The target is a DUF86 domain-containing protein from Desulfobacterales. Its binding site is a mostly helical surface of charged, polar and nonpolar side chains, approached here by a 75-residue helical minibinder.

Target sequence: MVDRQVIEAHLQNMEEALANLGRYRNLSLEEFRDDLSLVWIVEKGLEILIQNLLDIGAHILASEIKTDWDDYGEIILKLGHHGIIPMDFSERIQGMAGLRNILIHEYLRVDVPRLYDYLENRLGDFTEYMSFVQEYLGKKT

Starting binder: VNEAYVEEGVERFKAFLEARGFPPISDEKIRELMRAALRSKDADEARREARRVGPGLSKDEIAYLVYLRNTFLSR

The predicted pose of the binder on its target:
């Protein structure tokens, strides 16, 4: 049985991170690239977003589906396979697990244009994920 | 429709628009959007109603509106 309070806490963390990241939008790529402190802020904000997304997925898979996973990439695809999120959406966002793995390794550098693309164009993917999670949970009554 | 959910939806949608840099939308229009979403039988109808009531809403704005609906209805 999924713990809705746990999921709501993760969703609130995601919503707060999305709002904070929004403050740094509407820069040129050059302005973003040339401000290493800003790059670090965006890296951390995306790490928080992706980690909460994955934690929700892992919780649902463990408590509702009763299945395991070997790595974070499996979480997203299994959510699609089990109909918790649409399969085509899961395939579209599955790269988030790889990005998160890069973000947590302090000596690896994330491609700055990729961070910029997430900041400027991809924050809506997190909003869609949140919507699908709540839709799934609403159906379980 | 639950009017407390409509009013909470107005507050949160306005905060979302500001945080994401979208143009402001009047409270009355947001109420119309929220009522249509909350009355919808499922999320797909809610998306269609959002496009009808708010032509010109971006995909991100519609996703957040539906997220609010799904959140409120899961309570």
């Amino acid at each position: 049985m999924v713990d809705r309070q746990v999921i709501e806490a993760h969703l609130q963390n995601m919503e707060e991170a999305l709002a904070n990241l929004g403050r740094y939008r509407n820069l040129s790529l050059e302005e973003f690239r040339d401000d290493l402190s800003l790059v670090w802020i965006v890296e951390k904000g995306l790490e928080i977003l992706i980690q909460n997304l994955l934690d929700i997925g892992a919780h649902i898979l463990a408590s509702e589906i009763k299945t395991d996973w070997d790595d974070y990439g499996e979480i997203i695809l299994k959510l699609g396979h089990h109909g918790i999120i649409p399969m085509d959406f899961s395939e579209r966002i599955q790269g988030m697990a790889g990005l998160r793995n890069i973000l947590i390794h302090e000596y690896l550098r994330v491609d700055v244009p990729r961070l910029y693309d997430y900041l400027e164009n991809r924050l809506g993917d997190f909003t869609e994920y949140m919507s699908f999670v709540q839709e799934y949970l609403g159906k379980k009554t | 429709v639950n009017e407390a959910y409509v009013e909470e939806g107005v507050e949160r949608f306005k905060a979302f628009l500001e945080a994401r840099g979208f143009p402001p939308i009047s409270d009355e229009k947001i109420r119309e959007l929220m009522r249509a979403a909350l009355r919808s039988k499922d999320a797909d109808e809610a998306r269609r109603e959002a496009r009808r009531v708010g032509p010109g809403l971006s995909k991100d704005e519609i996703a957040y509106l539906v997220y609010l609906r799904n959140t409120f209805l899961s309570r």

All structures and binding effects here are computed, not measured. Every mutation is in the binder, and each mutant is built on and compared with the best design so far.

## Mutant 1

Problem: Y64 hydrogen-bonds to target E15, and Y67 lies against target M130, S131 and Q134. What follows from Y to H at position 64 and Y to A at position 67?

Solution: The pair is predicted to destabilize the complex greatly, leaving no reliable pose. Shrinking both helix 4 tyrosines probably removes important packing.

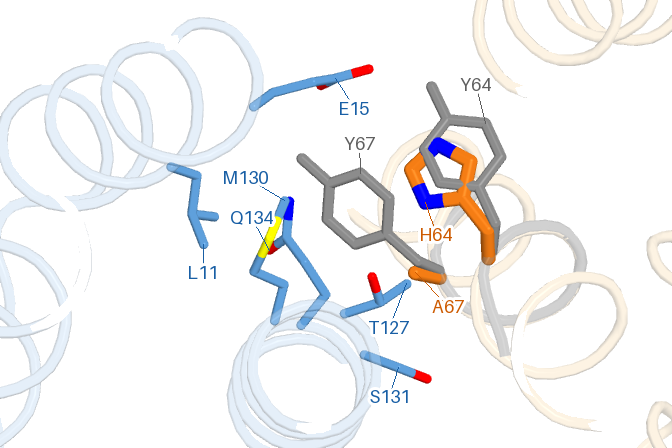
Y to H at 64 and Y to A at 67, overlaid on the earlier pose near target E15 and M130, with old side chains gray, new ones orange and target residues blue. In every panel, a dashed line is a polar contact in that particular model; some don't hold up in repeat predictions, and the text doesn't count them.

## Mutant 2

Problem: D60 grazes target G124 and T127, while A50 and F72 make no lasting contact. How do A to L at position 50, D to E at 60 and F to Y at 72 fare?

Solution: Predicted affinity is higher, and all three are kept. E60 rests against G124 and T127 and forms a salt bridge with target R25. Its extra reach may explain the gain, though it is not tested alone.

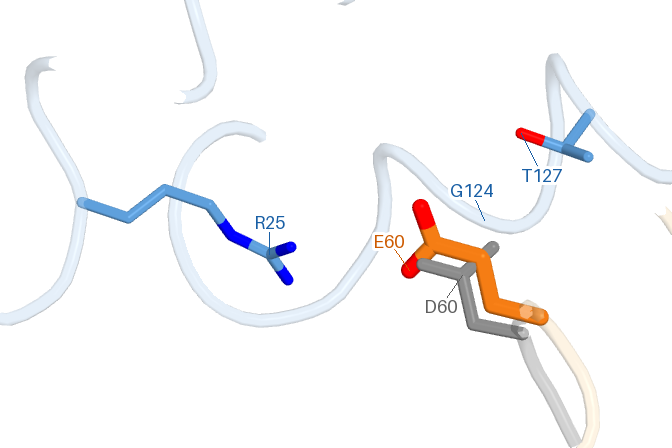
D to E at 60, with target R25, G124 and T127.

## Mutant 3

Problem: N70 hydrogen-bonds to the backbone of target S131 and touches Q134 and E135; I25 and R69 lack steady contacts. What about I to M at position 25, R to Y at 69 and N to S at 70?

Solution: Predicted affinity is essentially unchanged, and none is retained. S70 touches only Q134, suggesting that the hydrogen bond is dispensable.

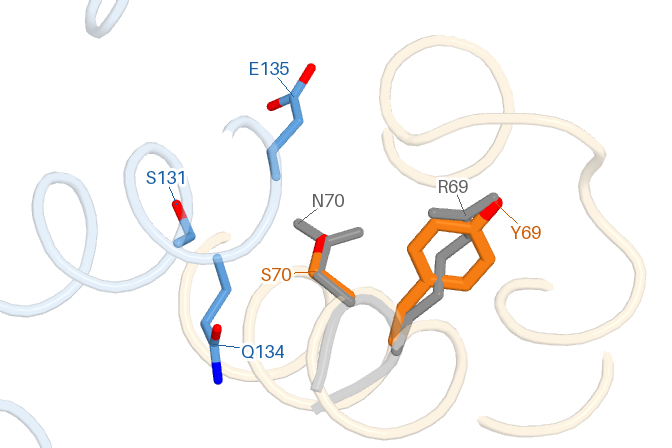
N to S at 70 and R to Y at 69, with target S131, Q134 and E135.

## Mutant 4

Problem: R47 in helix 3 pairs with target E135, and E60 with target R25. What happens with R to D at position 47 and E to D at 60?

Solution: These mutations are expected to hurt badly. Both salt bridges vanish, although binder K59 gains one with target E128. Aspartate probably suits acidic E135 poorly and is too short to reach R25.

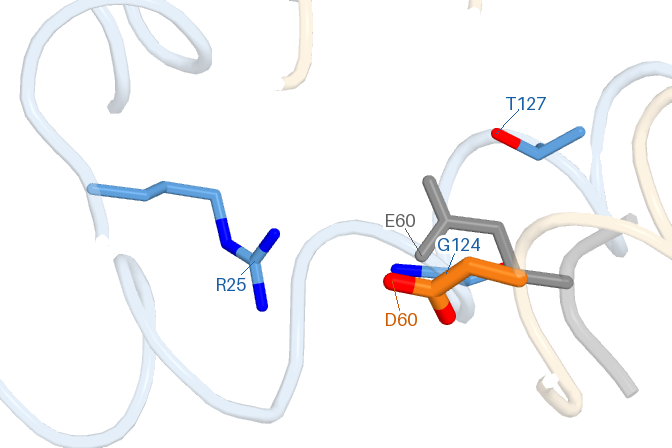
E to D at 60, with target R25, G124 and T127.

## Mutant 5

Problem: R20 in helix 1 hydrogen-bonds to target T127, E60 pairs with R25, and A63 sits against T127 and E128. How do R to Q at position 20, E to D at 60 and A to S at 63 compare?

Solution: Predicted affinity is lower. S63 keeps its contacts, but Q20 trades the T127 bond for one to the backbone of target L18, and D60 loses its salt bridge. Shorter reach is a plausible cause.

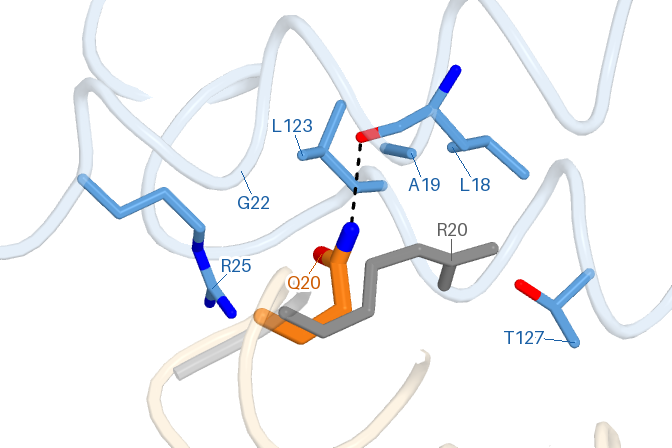
R to Q at 20, with target L18, R25 and T127.

## Mutant 6

Problem: R20 contacts target L18, R25 and T127, and E60 pairs with R25. What do R to K at position 20 and E to D at 60 do?

Solution: Predicted affinity falls sharply, with no dependable pose. Both charges are preserved, so side-chain length and hydrogen-bond geometry probably matter.

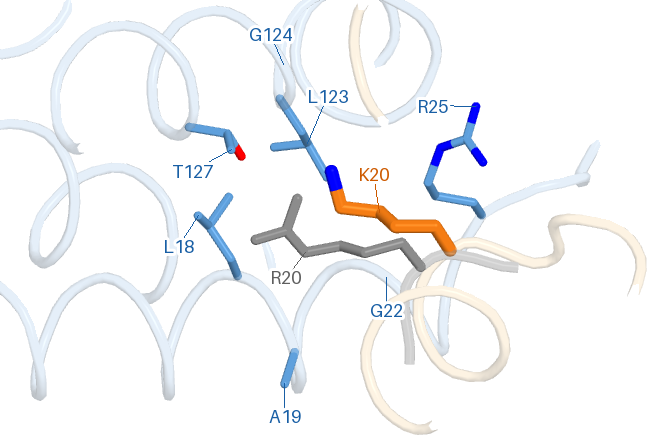
R to K at 20, with target L18, R25 and T127.

## Mutant 7

Problem: R12 and Y64 engage target E15, and Y67 covers M130, S131 and Q134. What comes of R to N at position 12, Y to I at 64 and Y to F at 67?

Solution: The set is predicted to destabilize the complex severely, and the binder's placement becomes uncertain. Removing both a charge partner and a hydroxyl donor for E15 may be responsible.

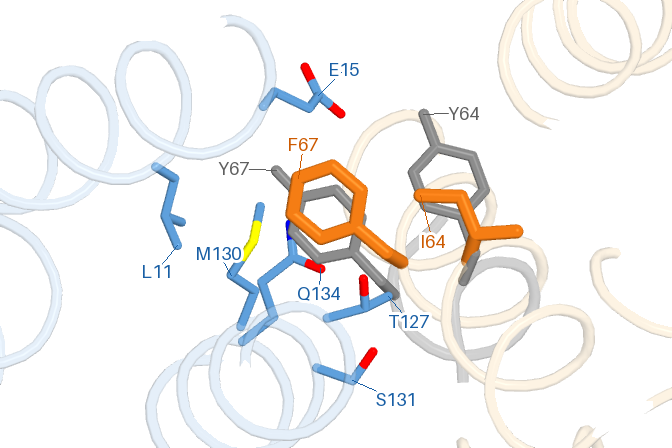
Y to I at 64 and Y to F at 67, with target E15, M130 and Q134.

## Mutant 8

Problem: A63 meets target T127 and E128, N70 bonds to S131, and T71 to Q134. What about A to D at position 63, N to F at 70 and T to I at 71?

Solution: They are expected to hurt greatly, and no trustworthy pose emerges. Aspartate might repel E128, while the two nonpolar side chains cannot hydrogen-bond.

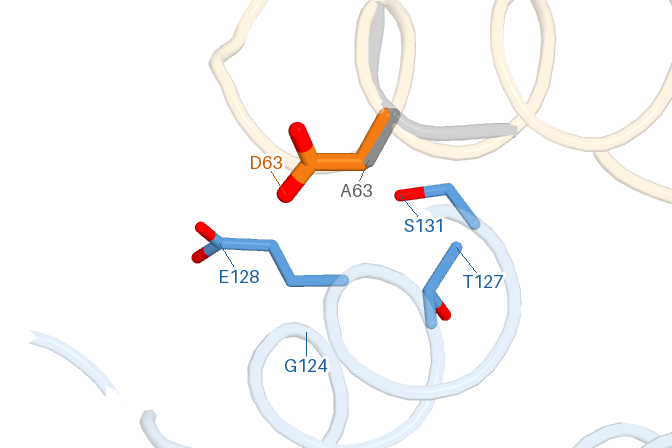
A to D at 63, overlaid on the earlier pose near target T127 and E128.

## Mutant 9

Problem: E60 pairs with target R25, and Y64 touches E15 and T127. How do E to Q at position 60 and Y to I at 64 fare?

Solution: Predicted affinity is much lower, without a settled pose. Glutamine lacks the charge and isoleucine the ring and hydroxyl; either loss could matter.

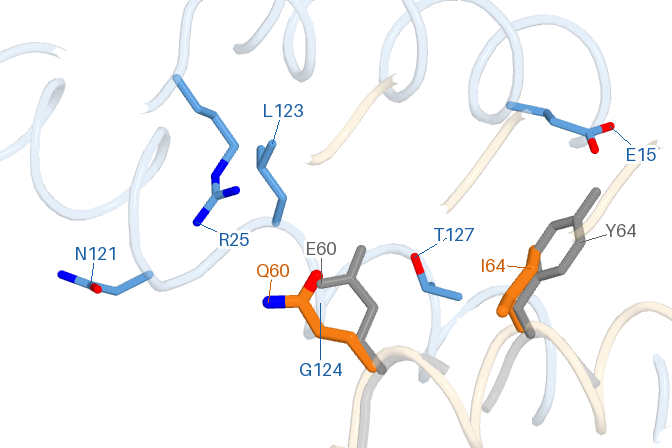
E to Q at 60 and Y to I at 64, with target E15, R25 and T127.

## Mutant 10

Problem: E61, R69 and L73 in helix 4 have no steady target contacts. What follows from E to Q at position 61, R to Y at 69 and L to M at 73?

Solution: The trio is predicted to stabilize the complex and is carried forward. Binder F16 now touches target T127, but the new residues make no lasting contacts that would explain the gain.

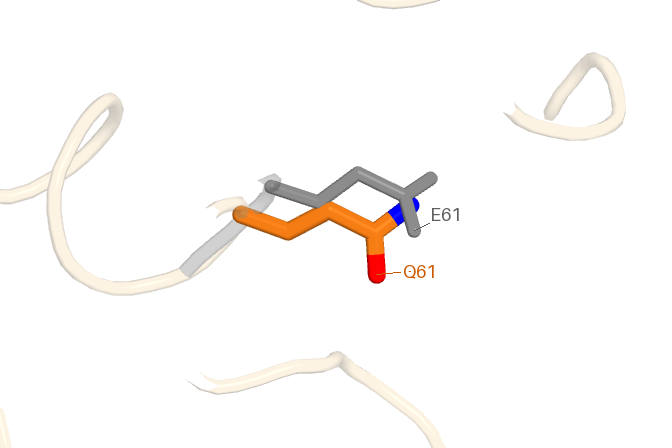
E to Q at 61, with no target residue close enough to draw.

## Mutant 11

Problem: F16 touches target T127, binder A19 meets target A19, and Y67 spans L11, M130, S131 and Q134. What happens with F to V at position 16, A to E at 19 and Y to Q at 67?

Solution: Predicted affinity drops steeply, and the pose is unresolved. Losing two rings and placing a charge against alanine probably spoils the packing.

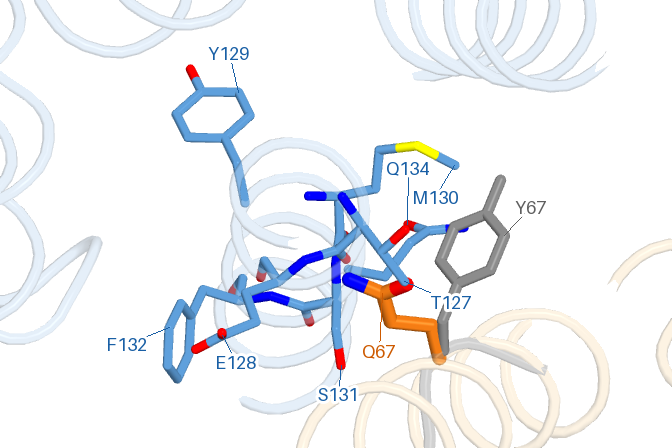
Y to Q at 67, overlaid on the earlier pose near target M130, S131 and Q134.

## Mutant 12

Problem: D44 and K59 sit near like charges, target E135 and R92 respectively; K59 also touches E128, and N70 touches Q134 and E135. What about D to E at position 44, K to D at 59 and N to F at 70?

Solution: The combination is expected to hurt considerably. Both like-charge encounters disappear, but so does the E128 contact, while F70 additionally reaches target G138. An acid near E128, or bulk at 70, may be unfavorable.

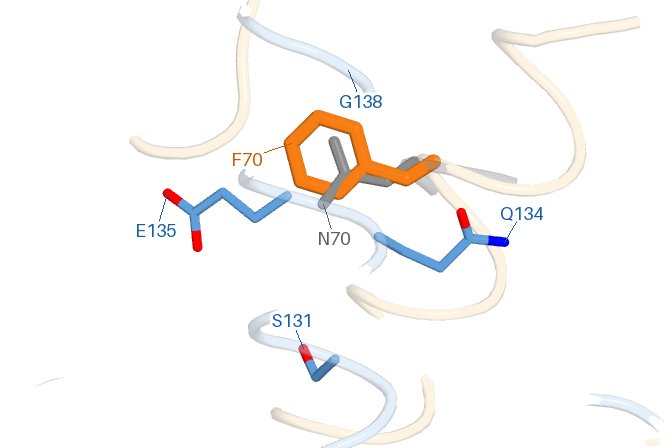
N to F at 70, with target Q134, E135 and G138.

## Mutant 13

Problem: Neither E3 nor Y69 steadily touches the target. What do E to M at position 3 and Y to R at 69 do?

Solution: They are predicted to destabilize the complex. Neither new residue makes a lasting contact, and contacts elsewhere rearrange, with binder F16 leaving target T127. The effect appears indirect.

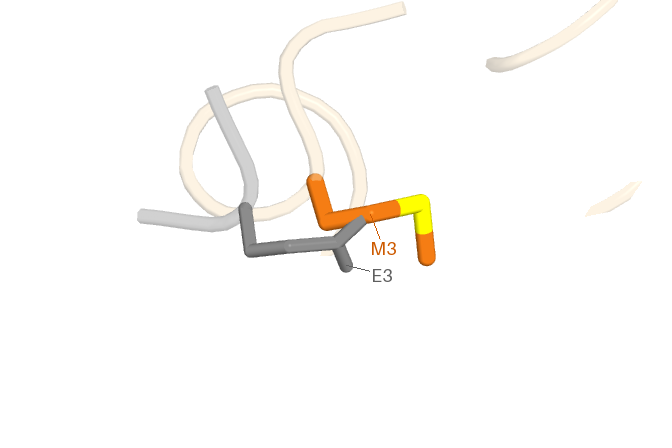
E to M at 3, with no target residue close enough to draw.

## Mutant 14

Problem: D44 lies near acidic target E135, and N70 touches Q134 and E135. How do D to S at position 44 and N to S at 70 compare?

Solution: They are expected to help, and both are adopted. S44 makes no steady contact, and S70 touches only Q134. Relieved repulsion is plausible, since serine at 70 accompanied no gain in mutant 3, but neither mutation is isolated.

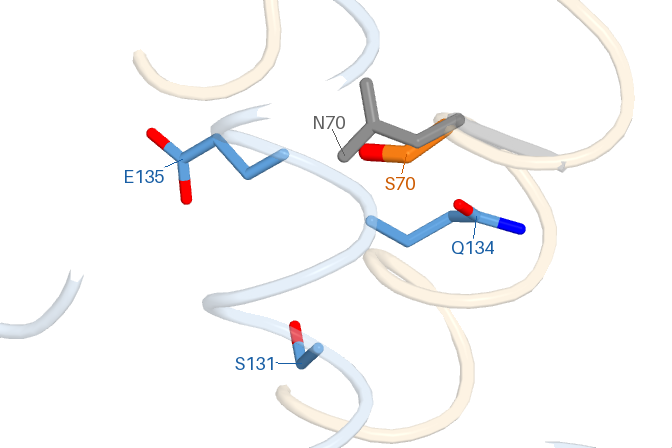
N to S at 70, with target S131, Q134 and E135.

## Mutant 15

Problem: A43 touches target E135, A63 contacts E128 and S131, and S70 meets Q134. What comes of A to Y at position 43, A to S at 63 and S to N at 70?

Solution: Predicted affinity is far lower, with no convincing pose. Earlier designs stayed in place with S63 or N70, so crowding by tyrosine is a reasonable suspect.

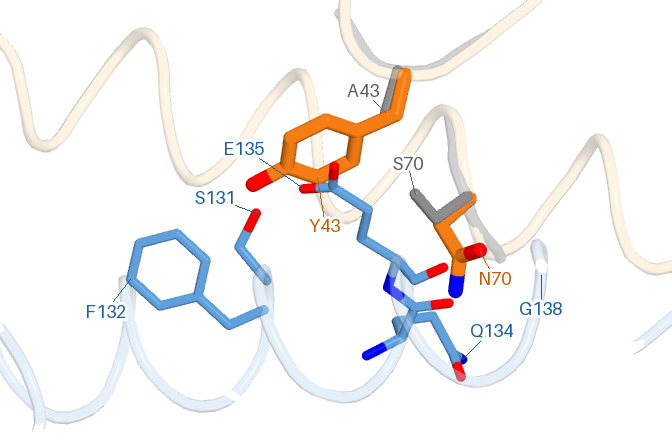
S to N at 70 and A to Y at 43, overlaid on the earlier pose near target Q134 and E135.

## Mutant 16

Problem: E18 makes a backbone hydrogen bond to target R25, E60 bonds to T127, and A63 to S131 through its backbone. What about E to L at position 18, E to R at 60 and A to P at 63?

Solution: These are predicted to destabilize the complex strongly. The binder shifts, bringing R60 to target E106 and P63 to target W40. Proline may distort helix 4, and arginine may be repelled by R25.

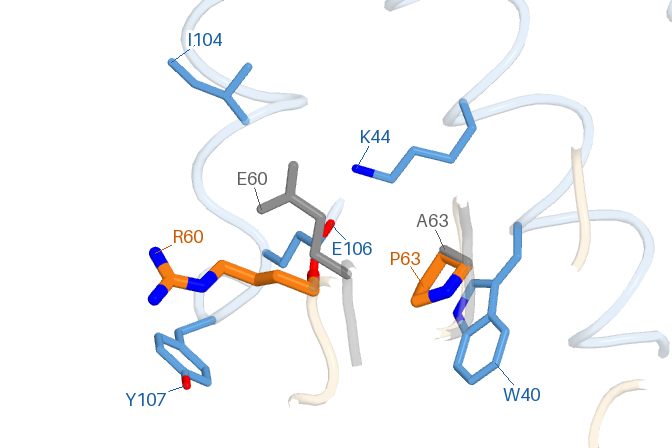
E to R at 60 and A to P at 63, with the old binder overlaid on the new pose near target W40 and E106.

## What the target wants

The best design overall is mutant 14, which also carries the mutations of mutants 2 and 10. Its modelled interface is confident, and its predicted affinity is far above the starting binder's.

Final binder: VNEAYVEEGVERFKAFLEARGFPPISDEKIRELMRAALRSKDASEARRELRRVGPGLSKEQIAYLVYLYSTYMSR

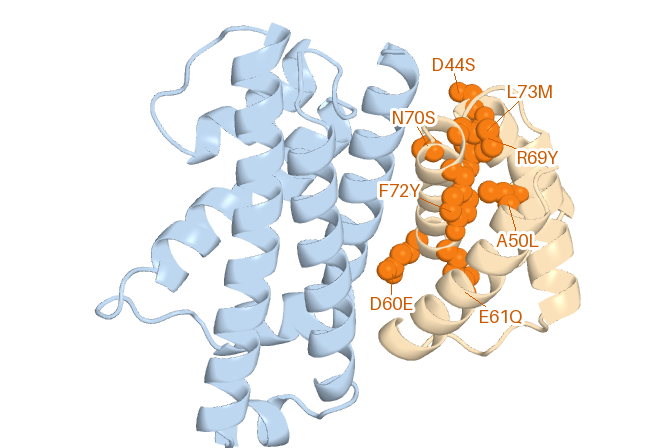
The final complex, with the target pale blue, the binder pale orange and side chains that differ from the start as orange spheres.

Mutations came in groups, so individual preferences are inferences. In helix 4, the predictions favor Y64 against target E15 and T127, and Y67 across M130, S131 and Q134. They favor glutamate at 60, which in the final model hydrogen-bonds to T127 rather than pairing with R25, along with a small A63 and polar S70 and T71 beside target Q134.

Elsewhere in the binder, they favor R12 and R47 opposite target E15 and E135, nonpolar packing by F16, A19 and A43, a long R20 against target L123, and neutral serine at 44. They disfavor replacing the two tyrosines, shortening 60, adding bulk at 43 or 70, putting proline in helix 4, and placing acids near target E128 or E135.